Biochemist: Our target is a carbon-nitrogen hydrolase family protein from Alphaproteobacteria, possibly only one domain of it. The site is mostly helical and chemically mixed: acids, bases, small polar residues and a few greasy patches sit side by side. What does that ask of an 88-residue minibinder?

Structural biologist: It has to cover the greasy patches, pair with the charges and satisfy the polar groups, all from one small surface. Keep in mind that the structures and binding outcomes we discuss are all computed; nobody has measured any of them.

Biochemist: Then here are the two chains.
Target sequence: MSSFTAACVQLTSTGNVQENLSTATSLIREAAKAGADFIATPEVTNMLEPNKVEARAKAQLQEEDITLKAFRSLAEETGKWILAGSLVIKKPDDDRLANRSFLIRPDGQIGAQYDKIHMFDVELDNGEAHKESRAYAPGDAAHLVETSWGTVGMSVCYDVRFAHLYQKLALAGAGVFTVPAAFTATTGQAHWHILLRARAIENGAFVIAPAQCGQHTEKRRTYGHSLIIDPWGKILAEAGEEPGFITAKIDMADIARRRQQIPNLKNIRDFTVQAPESVANAAE
Starting binder sequence: MAELELVEKTPKKTIFKGRYLDENDRVEDVTVIILRARNTKGEIEYTILFFRKDGSFLGVAWVDGDYDDLRRVAEESLEKVVEKLRRR

In silico complex, binder last:
Amino acid sequence: MSSFTAACVQLTSTGNVQENLSTATSLIREAAKAGADFIATPEVTNMLEPNKVEARAKAQLQEEDITLKAFRSLAEETGKWILAGSLVIKKPDDDRLANRSFLIRPDGQIGAQYDKIHMFDVELDNGEAHKESRAYAPGDAAHLVETSWGTVGMSVCYDVRFAHLYQKLALAGAGVFTVPAAFTATTGQAHWHILLRARAIENGAFVIAPAQCGQHTEKRRTYGHSLIIDPWGKILAEAGEEPGFITAKIDMADIARRRQQIPNLKNIRDFTVQAPESVANAAE
Amino acid sequence: MAELELVEKTPKKTIFKGRYLDENDRVEDVTVIILRARNTKGEIEYTILFFRKDGSFLGVAWVDGDYDDLRRVAEESLEKVVEKLRRR
């Protein structure tokens, strides 16, 4: 089987874990009924909570996390793949949280989990500042999941700015990237489409990018515009700015076809960077 | 058979507490939280969360429709959760 229907669930997660669970599972159930085979939710589906003390107080250990347990039960009930784009998870031996993605198989078992490697530590011209590394511990490994259709490479949000990650995933066999996000509205408008299309094009891979949207708190607004993109960089489906879901049919045969046309992964070469002349002369 | 008593009811949330016969045929305490929402088509659905006395997660159920008798909805859903636990 080479084709499946992917869905992106778009959410406005709040600080209320139980309400977020209810909203997310409602949209997953709708997407499943609409015929989706692979249903992805955004980054921090269970809780978008900028206050790190409050986030830590609400977060649960993985074994206890009600959102993960509910999503596993729902995957089993529907017979669908579910990506918990990421969940905010308490760590047993670290005061910092994990921003952890879970790809859940139709039998309810976790196929893989991925801790976001690249922490969103930025300060924008409008004064907006984020310091994810203060509250979250970075991951140190990238993860792949085998499906009956092919290999999925996992990533989260800010990771999309690090092209090297996606090339490593593609070289390791990934034909589909998941990019769940809570992309800021400001940088989303400027960068979201360009980055995701570039990652798809340069690796000959599909992108499934479920996004948070709307106003989460007085100071936190996300972009929305969940995207499903093919290996040629064509947008197969795009959401607006409101909660809901989008679907697209994914034909995995397109990967081999497009990689044969522009075989970037096979044409990689090693090279060096020559120092500026003044530095090179000094080294003599 | 569950014995559930209403603890809280708001437009979005209903809470029952009570006793039930668990998967090992023991009488145990349970908290049931029923969350009411509309899907994108405007249809009412419930997400029903079940917790043990120690606060640990017992299970989840989803129910479509708009119901006045949420106690019965909770009781029927709890039976399904217990049955799943007995099967593993």

Biochemist: Take L35R first. The binder's Leu35, on strand 3, packs on the target's Gln18 and Ser22. Could L35R cost the binder some of its grip on the target?

Structural biologist: Yes, the predicted grip loosens greatly. The binder lands in a different pose, where Arg35 forms a salt bridge with the target's Glu146 and hydrogen-bonds to Thr151 and to the backbone of Gly173. Probably a long, charged side chain cannot replace leucine's packing at the original site. The starting design remains the working design.

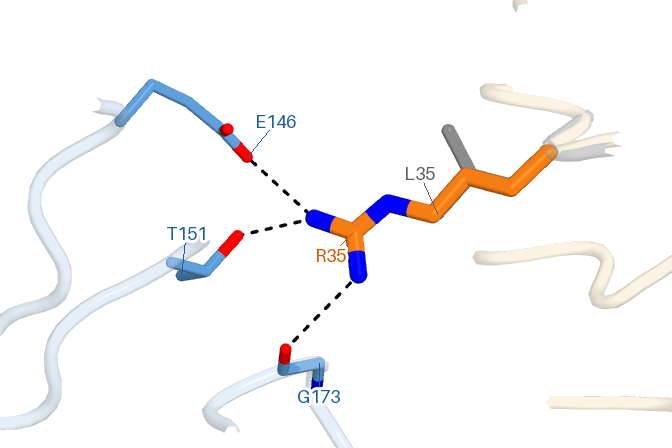
Close-up of L35R, with the old side chain in gray, the new one in orange and the target's Glu146, Thr151 and Gly173 in blue; the old binder is laid onto the new pose. The close-ups each come from a single predicted structure, whose polar contacts are dashed; the text goes by what most predictions agree on, which may be fewer bonds.

Biochemist: Next, K9R, L35F and E75K together. Binder residues Lys9, on strand 1, and Glu75, on helix 1, have no steady target contact; Leu35 packs as before. Briefly: this triple and binding?

Structural biologist: Improves it, by prediction. Phe35 packs on the target's Gln18, Glu19 and Ser22, while Arg9 and Lys75 still touch nothing steadily. The larger aromatic side chain may help, though this trial doesn't isolate it. All three substitutions go into the working design.

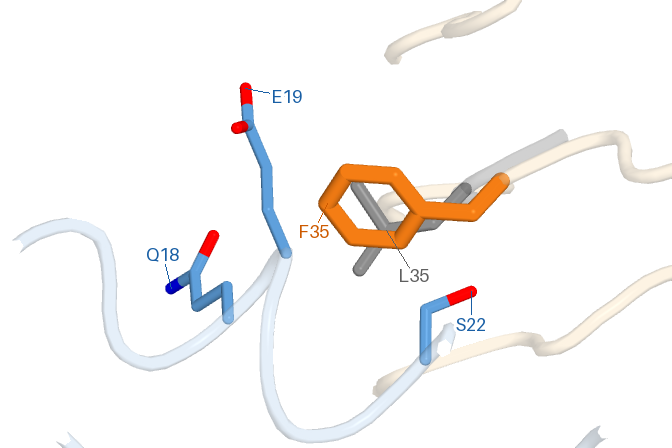
Close-up of L35F with the target's Gln18, Glu19 and Ser22.

Biochemist: Now E45Q, F51M and W62Y. On strand 4, Glu45 contacts the target's Ser26, hydrogen bond included, and forms a salt bridge with Arg29; Phe51 packs on Gln18 and Ile66. On strand 5, Trp62 hydrogen-bonds to Thr25 and packs on Thr25, Arg29, Leu74 and Glu77. Stronger or weaker?

Structural biologist: Weaker, the predictions say. Gln45 keeps the hydrogen bond to Ser26 but loses the salt bridge, and Met51 only grazes Ile66. Tyr62 loses Glu77 and the bond to Thr25, though it gains one to the backbone of Ala70. Reduced aromatic packing is a plausible cause, but the three changes can't be separated. The working design stands.

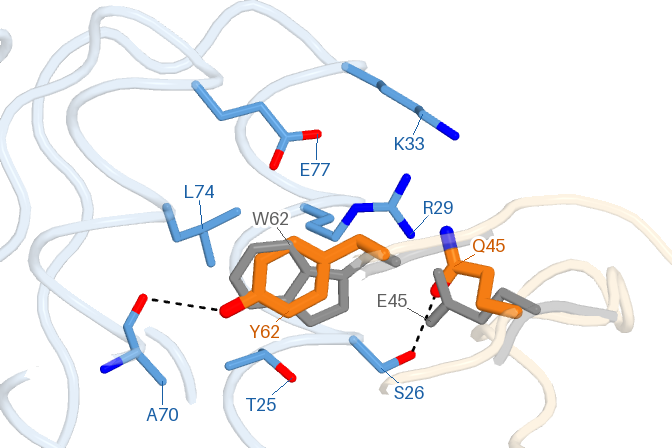
Close-up of W62Y and E45Q with the target's Thr25, Ser26, Arg29, Lys33, Ala70, Leu74 and Glu77.

Biochemist: My supervisor wants this one checked: T47Y, F51Y and K84R. Thr47, on strand 4, hydrogen-bonds to and packs on the target's Ser22. Phe51 covers Gln18 and Ile66. Lys84, on helix 1, hydrogen-bonds to Ser73 and pairs with Glu76. Is this version a better binder than the working design?

Structural biologist: No, it's predicted to be a far poorer binder, and it isn't carried forward. The model gives no trustworthy placement, so there are no new contacts to read. Tyrosine is much bulkier than threonine, which may be the trouble at position 47, but nothing here isolates it.

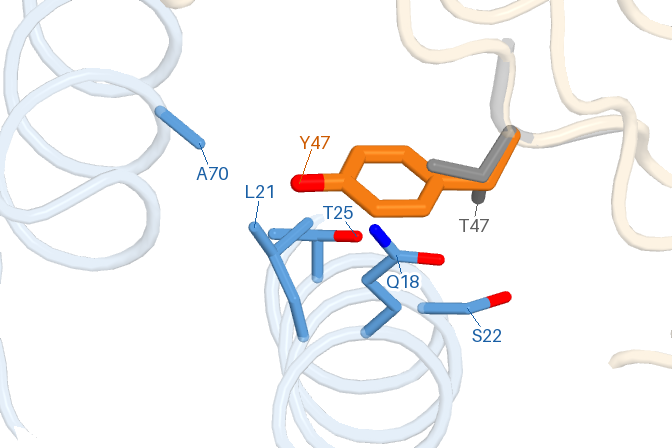
Close-up of T47Y, laid onto the earlier design's pose, with the target's Gln18, Leu21, Ser22, Thr25 and Ala70.

Biochemist: A single substitution, K41L. Lys41 sits in a binder loop and only grazes the target's Glu30. Could K41L cost some grip?

Structural biologist: No, the predicted grip stays about as before. Leu41 grazes Glu30 just as lightly, so the lost positive charge probably had little work to do there. The working design is unchanged.

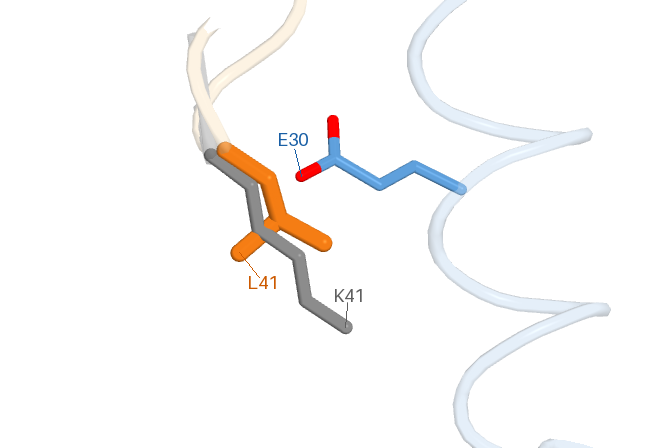
Close-up of K41L with the target's Glu30.

Biochemist: Three neighbors on strand 4: E45T, T47S and L49K. Glu45 holds the target's Ser26 and Arg29, Thr47 holds Ser22, and Leu49 packs on Gln18 and Leu21. Briefly, what happens to binding?

Structural biologist: The predictions have it badly impaired, again without a dependable pose. Lysine's charge is probably a poor match for the target's greasy Leu21, but the other two changes may contribute. We keep the working design.

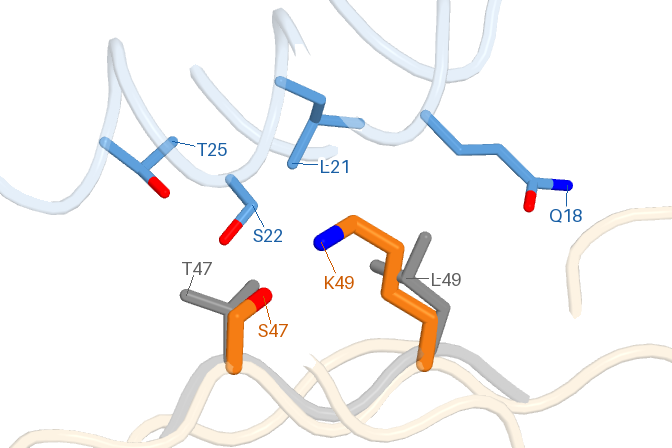
Close-up of L49K and T47S, laid onto the earlier design's pose, with the target's Gln18, Leu21, Ser22 and Thr25.

Biochemist: T40S, V60I and W62T. Thr40, in a loop, packs on the target's Glu30 and hydrogen-bonds to it through both backbone and side chain. Val60, on strand 5, packs on Ala70, and Trp62 makes the broad contact we described. Stronger or weaker?

Structural biologist: Weaker, by prediction. Ser40 keeps its hydrogen bonds but loses the packing, and Ile60 adds Leu21 to Ala70. Thr62 retains only Arg29, through packing and a hydrogen bond. Losing the big aromatic surface at 62 is the likeliest cause, though it isn't tested alone. The working design stays.

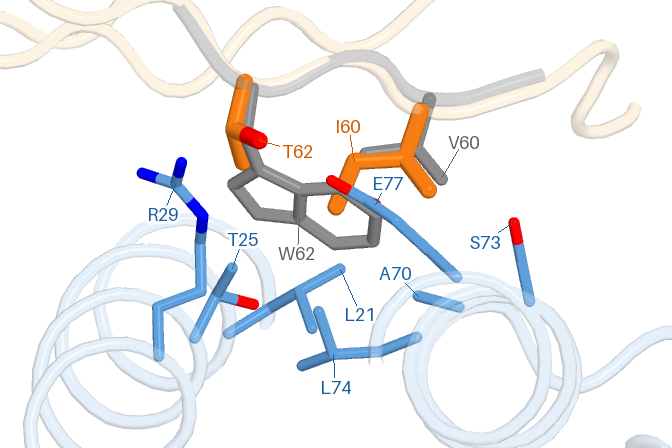
Close-up of W62T and V60I with the target's Leu21, Thr25, Arg29, Ala70, Ser73, Leu74 and Glu77.

Biochemist: Now V30I, F35I and L49F. Val30, on strand 3, has no steady target contact. Phe35 packs on the target's Gln18, Glu19 and Ser22, and Leu49 on Gln18 and Leu21. Is this a better binder than the working design?

Structural biologist: No, a much poorer one, as modelled. Ile35 reaches only Ser22. Phe49 keeps both of leucine's partners, but the binder's Phe51 loses Ile66. The smaller side chain at 35 may explain part of this; the combination hides how much. Nothing is carried forward.

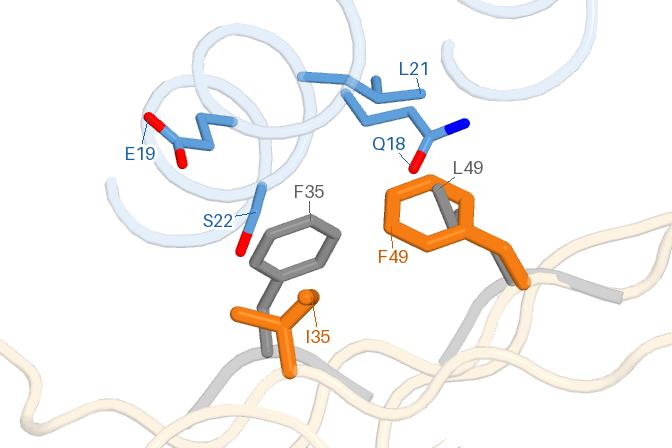
Close-up of L49F and F35I with the target's Gln18, Glu19, Leu21 and Ser22.

Biochemist: K41L returns, with L49N and R88H. Leu49 packs on the target's Gln18 and Leu21, and Arg88, in the binder's last loop, pairs with Glu76. Does the grip suffer?

Structural biologist: Yes, it is expected to loosen greatly, with no reliable pose. K41L alone is neutral, so suspicion falls on the other two. Polar asparagine probably suits Leu21 poorly. The working design holds.

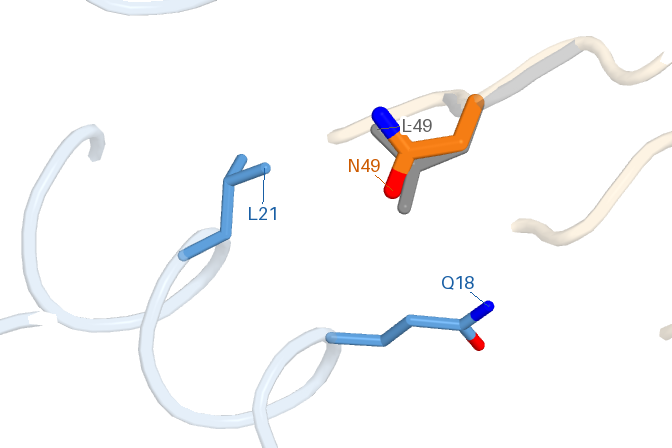
Close-up of L49N, laid onto the earlier design's pose, with the target's Gln18 and Leu21.

Biochemist: E45R, by itself. It reverses the charge of a residue that contacts the target's Ser26 and pairs with Arg29. Briefly: E45R and binding?

Structural biologist: Improves it, according to the predictions. That is surprising, because Arg45 loses those contacts and sits near two like charges, the target's Arg29 and Lys33. The contacts don't explain the gain. Arg45 joins the working design.

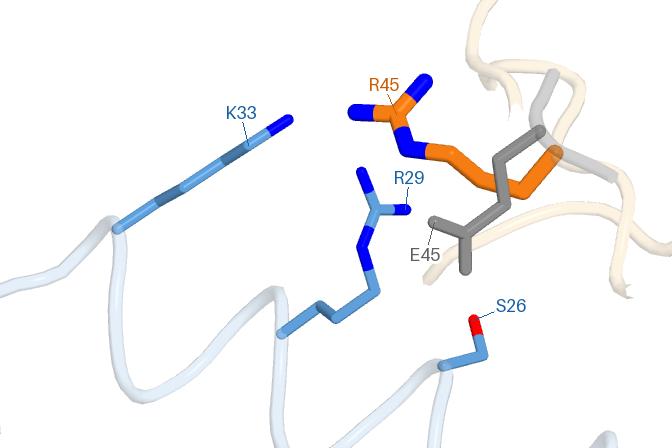
Close-up of E45R with the target's Ser26, Arg29 and Lys33.

Biochemist: From there, I15V, F35R and R45N. Ile15, on strand 2, has no steady target contact, Phe35 packs on Gln18, Glu19 and Ser22, and Arg45 sits by Arg29 and Lys33. Pick a word: stronger or weaker?

Structural biologist: Weaker, and by a wide predicted margin, with no dependable pose. Arginine at 35 is the likely culprit, since a charge replaces packing there and L35R alone also fared badly. The working design keeps Phe35 and Arg45.

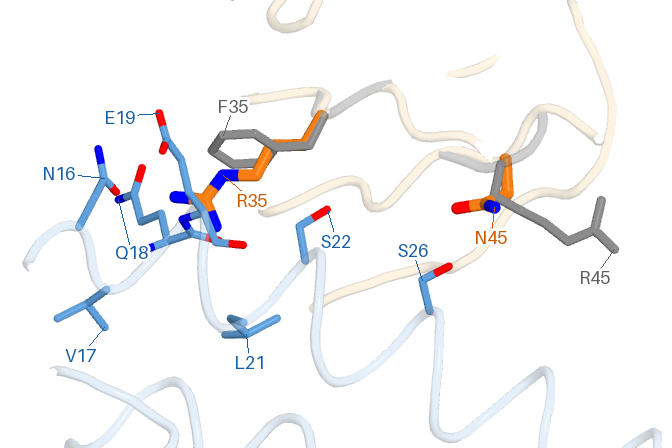
Close-up of F35R and R45N, laid onto the earlier design's pose, with the target's Asn16, Val17, Gln18, Glu19, Leu21, Ser22 and Ser26.

Biochemist: R45N again, now with I33T and A37V. Both partners are on strand 3: Ile33 only grazes the target's Gln18, and Ala37 has no steady contact. Is this the better binder?

Structural biologist: Yes, it's predicted to be better. Val37 packs on the target's Ser22 and Ser26, and Asn45 hydrogen-bonds to Ser26. Thr33 still just grazes Gln18, while Thr47 loses its hydrogen bond to Ser22. Removing the like charge beside Arg29 and Lys33 may help, but credit can't be divided. All three enter the working design.

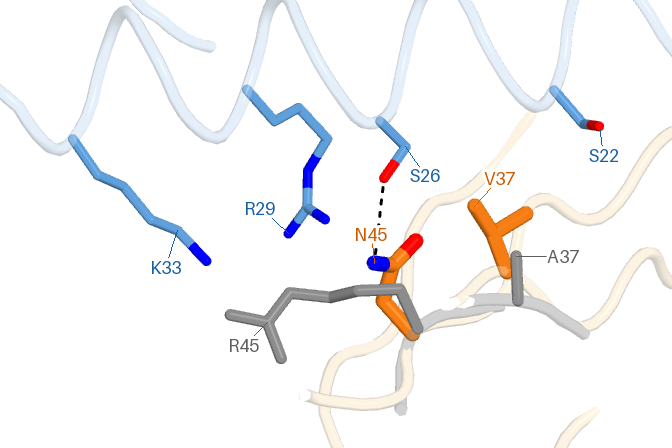
Close-up of R45N and A37V with the target's Ser22, Ser26, Arg29 and Lys33.

Biochemist: K41R, N45L and T47L. Lys41 grazes the target's Glu30, Asn45 hydrogen-bonds to Ser26, and Thr47 packs on Ser22. Could these loosen the grip?

Structural biologist: Yes, greatly, in the predictions. Leu45 packs on Ser26 and Arg29, and Leu47 on Leu21 and Ser22, yet Trp62 loses its hydrogen bond to Thr25 and its packing on Ala70. Arg41 still only grazes Glu30. Greasy leucine probably suits the polar surroundings of position 45 poorly. The working design remains.

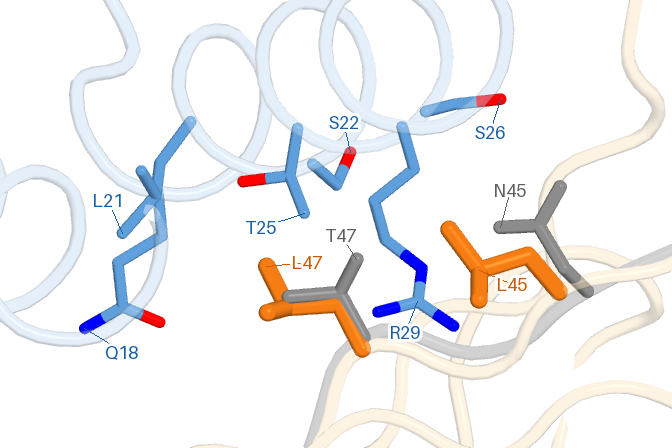
Close-up of T47L and N45L with the target's Gln18, Leu21, Ser22, Thr25, Ser26 and Arg29.

Biochemist: L49F, W62Y and S77V. Leu49 packs on the target's Gln18 and Leu21. Trp62 hydrogen-bonds to Thr25 and packs on Thr25, Arg29, Ala70, Leu74 and Glu77. Ser77, on helix 1, has no steady contact. And binding?

Structural biologist: Strongly impaired, by prediction. Phe49 keeps the same partners, but Tyr62 packs only on Thr25 and Arg29, and the binder's Lys84 loses its hydrogen bond to Ser73. The smaller ring at 62 is a reasonable suspect, not a proven one. No change is kept.

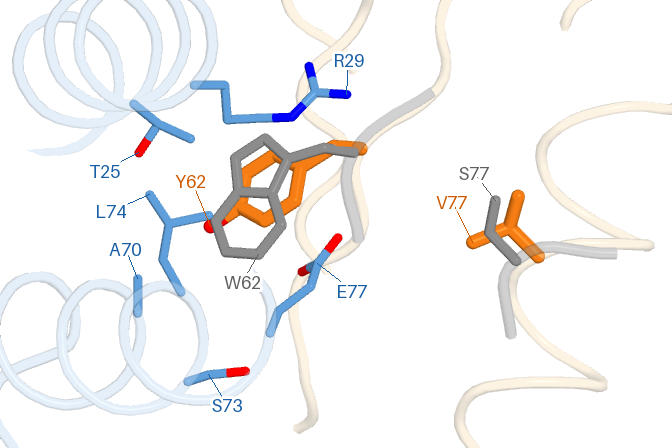
Close-up of W62Y and S77V with the target's Thr25, Arg29, Ala70, Ser73, Leu74 and Glu77.

Biochemist: F35I, N39D and K84I. Phe35 packs on the target's Gln18, Glu19 and Ser22; Asn39, on strand 3, packs on Glu30; Lys84 hydrogen-bonds to Ser73. Stronger or weaker?

Structural biologist: Neither; the two are predicted to be about equal. Ile35 loses Glu19, Asp39 still packs on Glu30 despite the like charge, and Ile84 has no steady contact. Those losses would suggest weaker binding, so the contacts don't explain the tie. The working design stays.

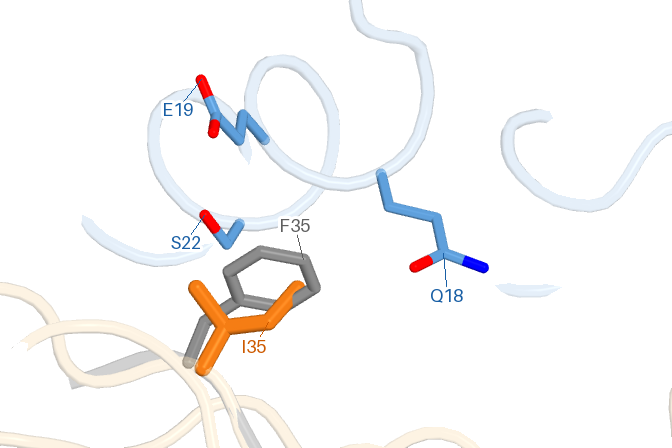
Close-up of F35I with the target's Gln18, Glu19 and Ser22.

Biochemist: T40E, N45Y and V60I. Thr40 packs on and hydrogen-bonds to the target's Glu30, Asn45 hydrogen-bonds to Ser26, and Val60 packs on Ala70. Does this version beat the working design?

Structural biologist: No, it's a far poorer binder in the predictions. Glu40 has no steady contact, plausibly because Glu30 repels it. Tyr45 packs on Ser26, Arg29 and Glu30 but loses the hydrogen bond, and Ile60 merely grazes its neighbors. The effects can't be separated, and none is carried forward.

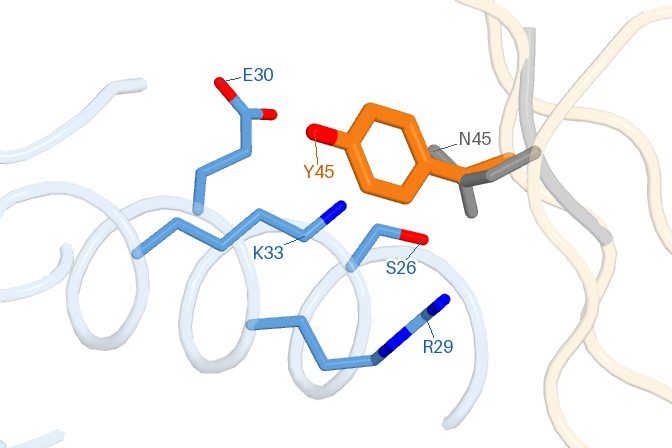
Close-up of N45Y with the target's Ser26, Arg29, Glu30 and Lys33.

Biochemist: So which design finishes best?

Structural biologist: The one carrying K9R, I33T, L35F, A37V, E45N and E75K, predicted to bind far more strongly than the start.
Final binder sequence: MAELELVERTPKKTIFKGRYLDENDRVEDVTVTIFRVRNTKGEINYTILFFRKDGSFLGVAWVDGDYDDLRRVAKESLEKVVEKLRRR

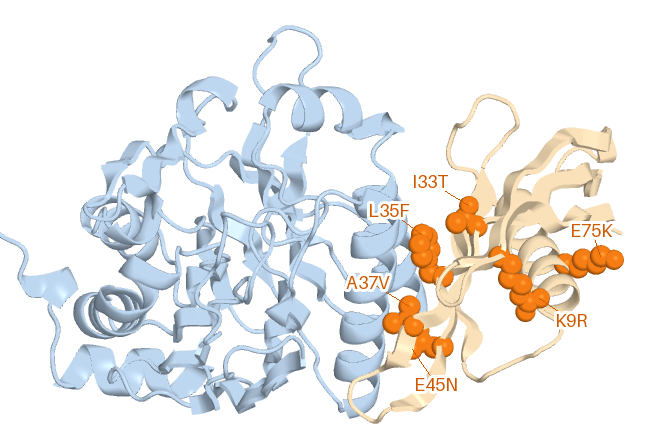
The whole final complex, with the target in pale blue, the binder in pale orange and the side chains that differ from the start as orange spheres.

Biochemist: What does this target want from a binder, then?

Structural biologist: The predictions favor uncharged, greasy packing at binder position 35, against Gln18 and Ser22. Phenylalanine sits in the best design, isoleucine gives mixed results in combinations, and arginine is the thing to avoid. Leucine is the safest choice at 49, beside Leu21: lysine, asparagine and phenylalanine all appear in much weaker variants, though never alone. Tryptophan is favored at 62, where its broad surface spans Thr25 to Glu77; every variant with tyrosine or threonine there does worse, always alongside other changes.

Biochemist: And the polar positions?

Structural biologist: At 45, small, polar asparagine reaches Ser26 in the best design. Arginine also beats glutamate there, for reasons the contacts don't show, while leucine and tyrosine occur only in much weaker combinations. Threonine is worth keeping at 40, facing Glu30, where an added acid looks risky, and at 47, beside Ser22. Asp64 pairs with Arg29 and Lys33, and Arg88 with Glu76. Those charge matches make sense to keep, but Asp64 is never varied and Arg88 only in a group. Position 41 looks forgiving, since leucine alone changes little.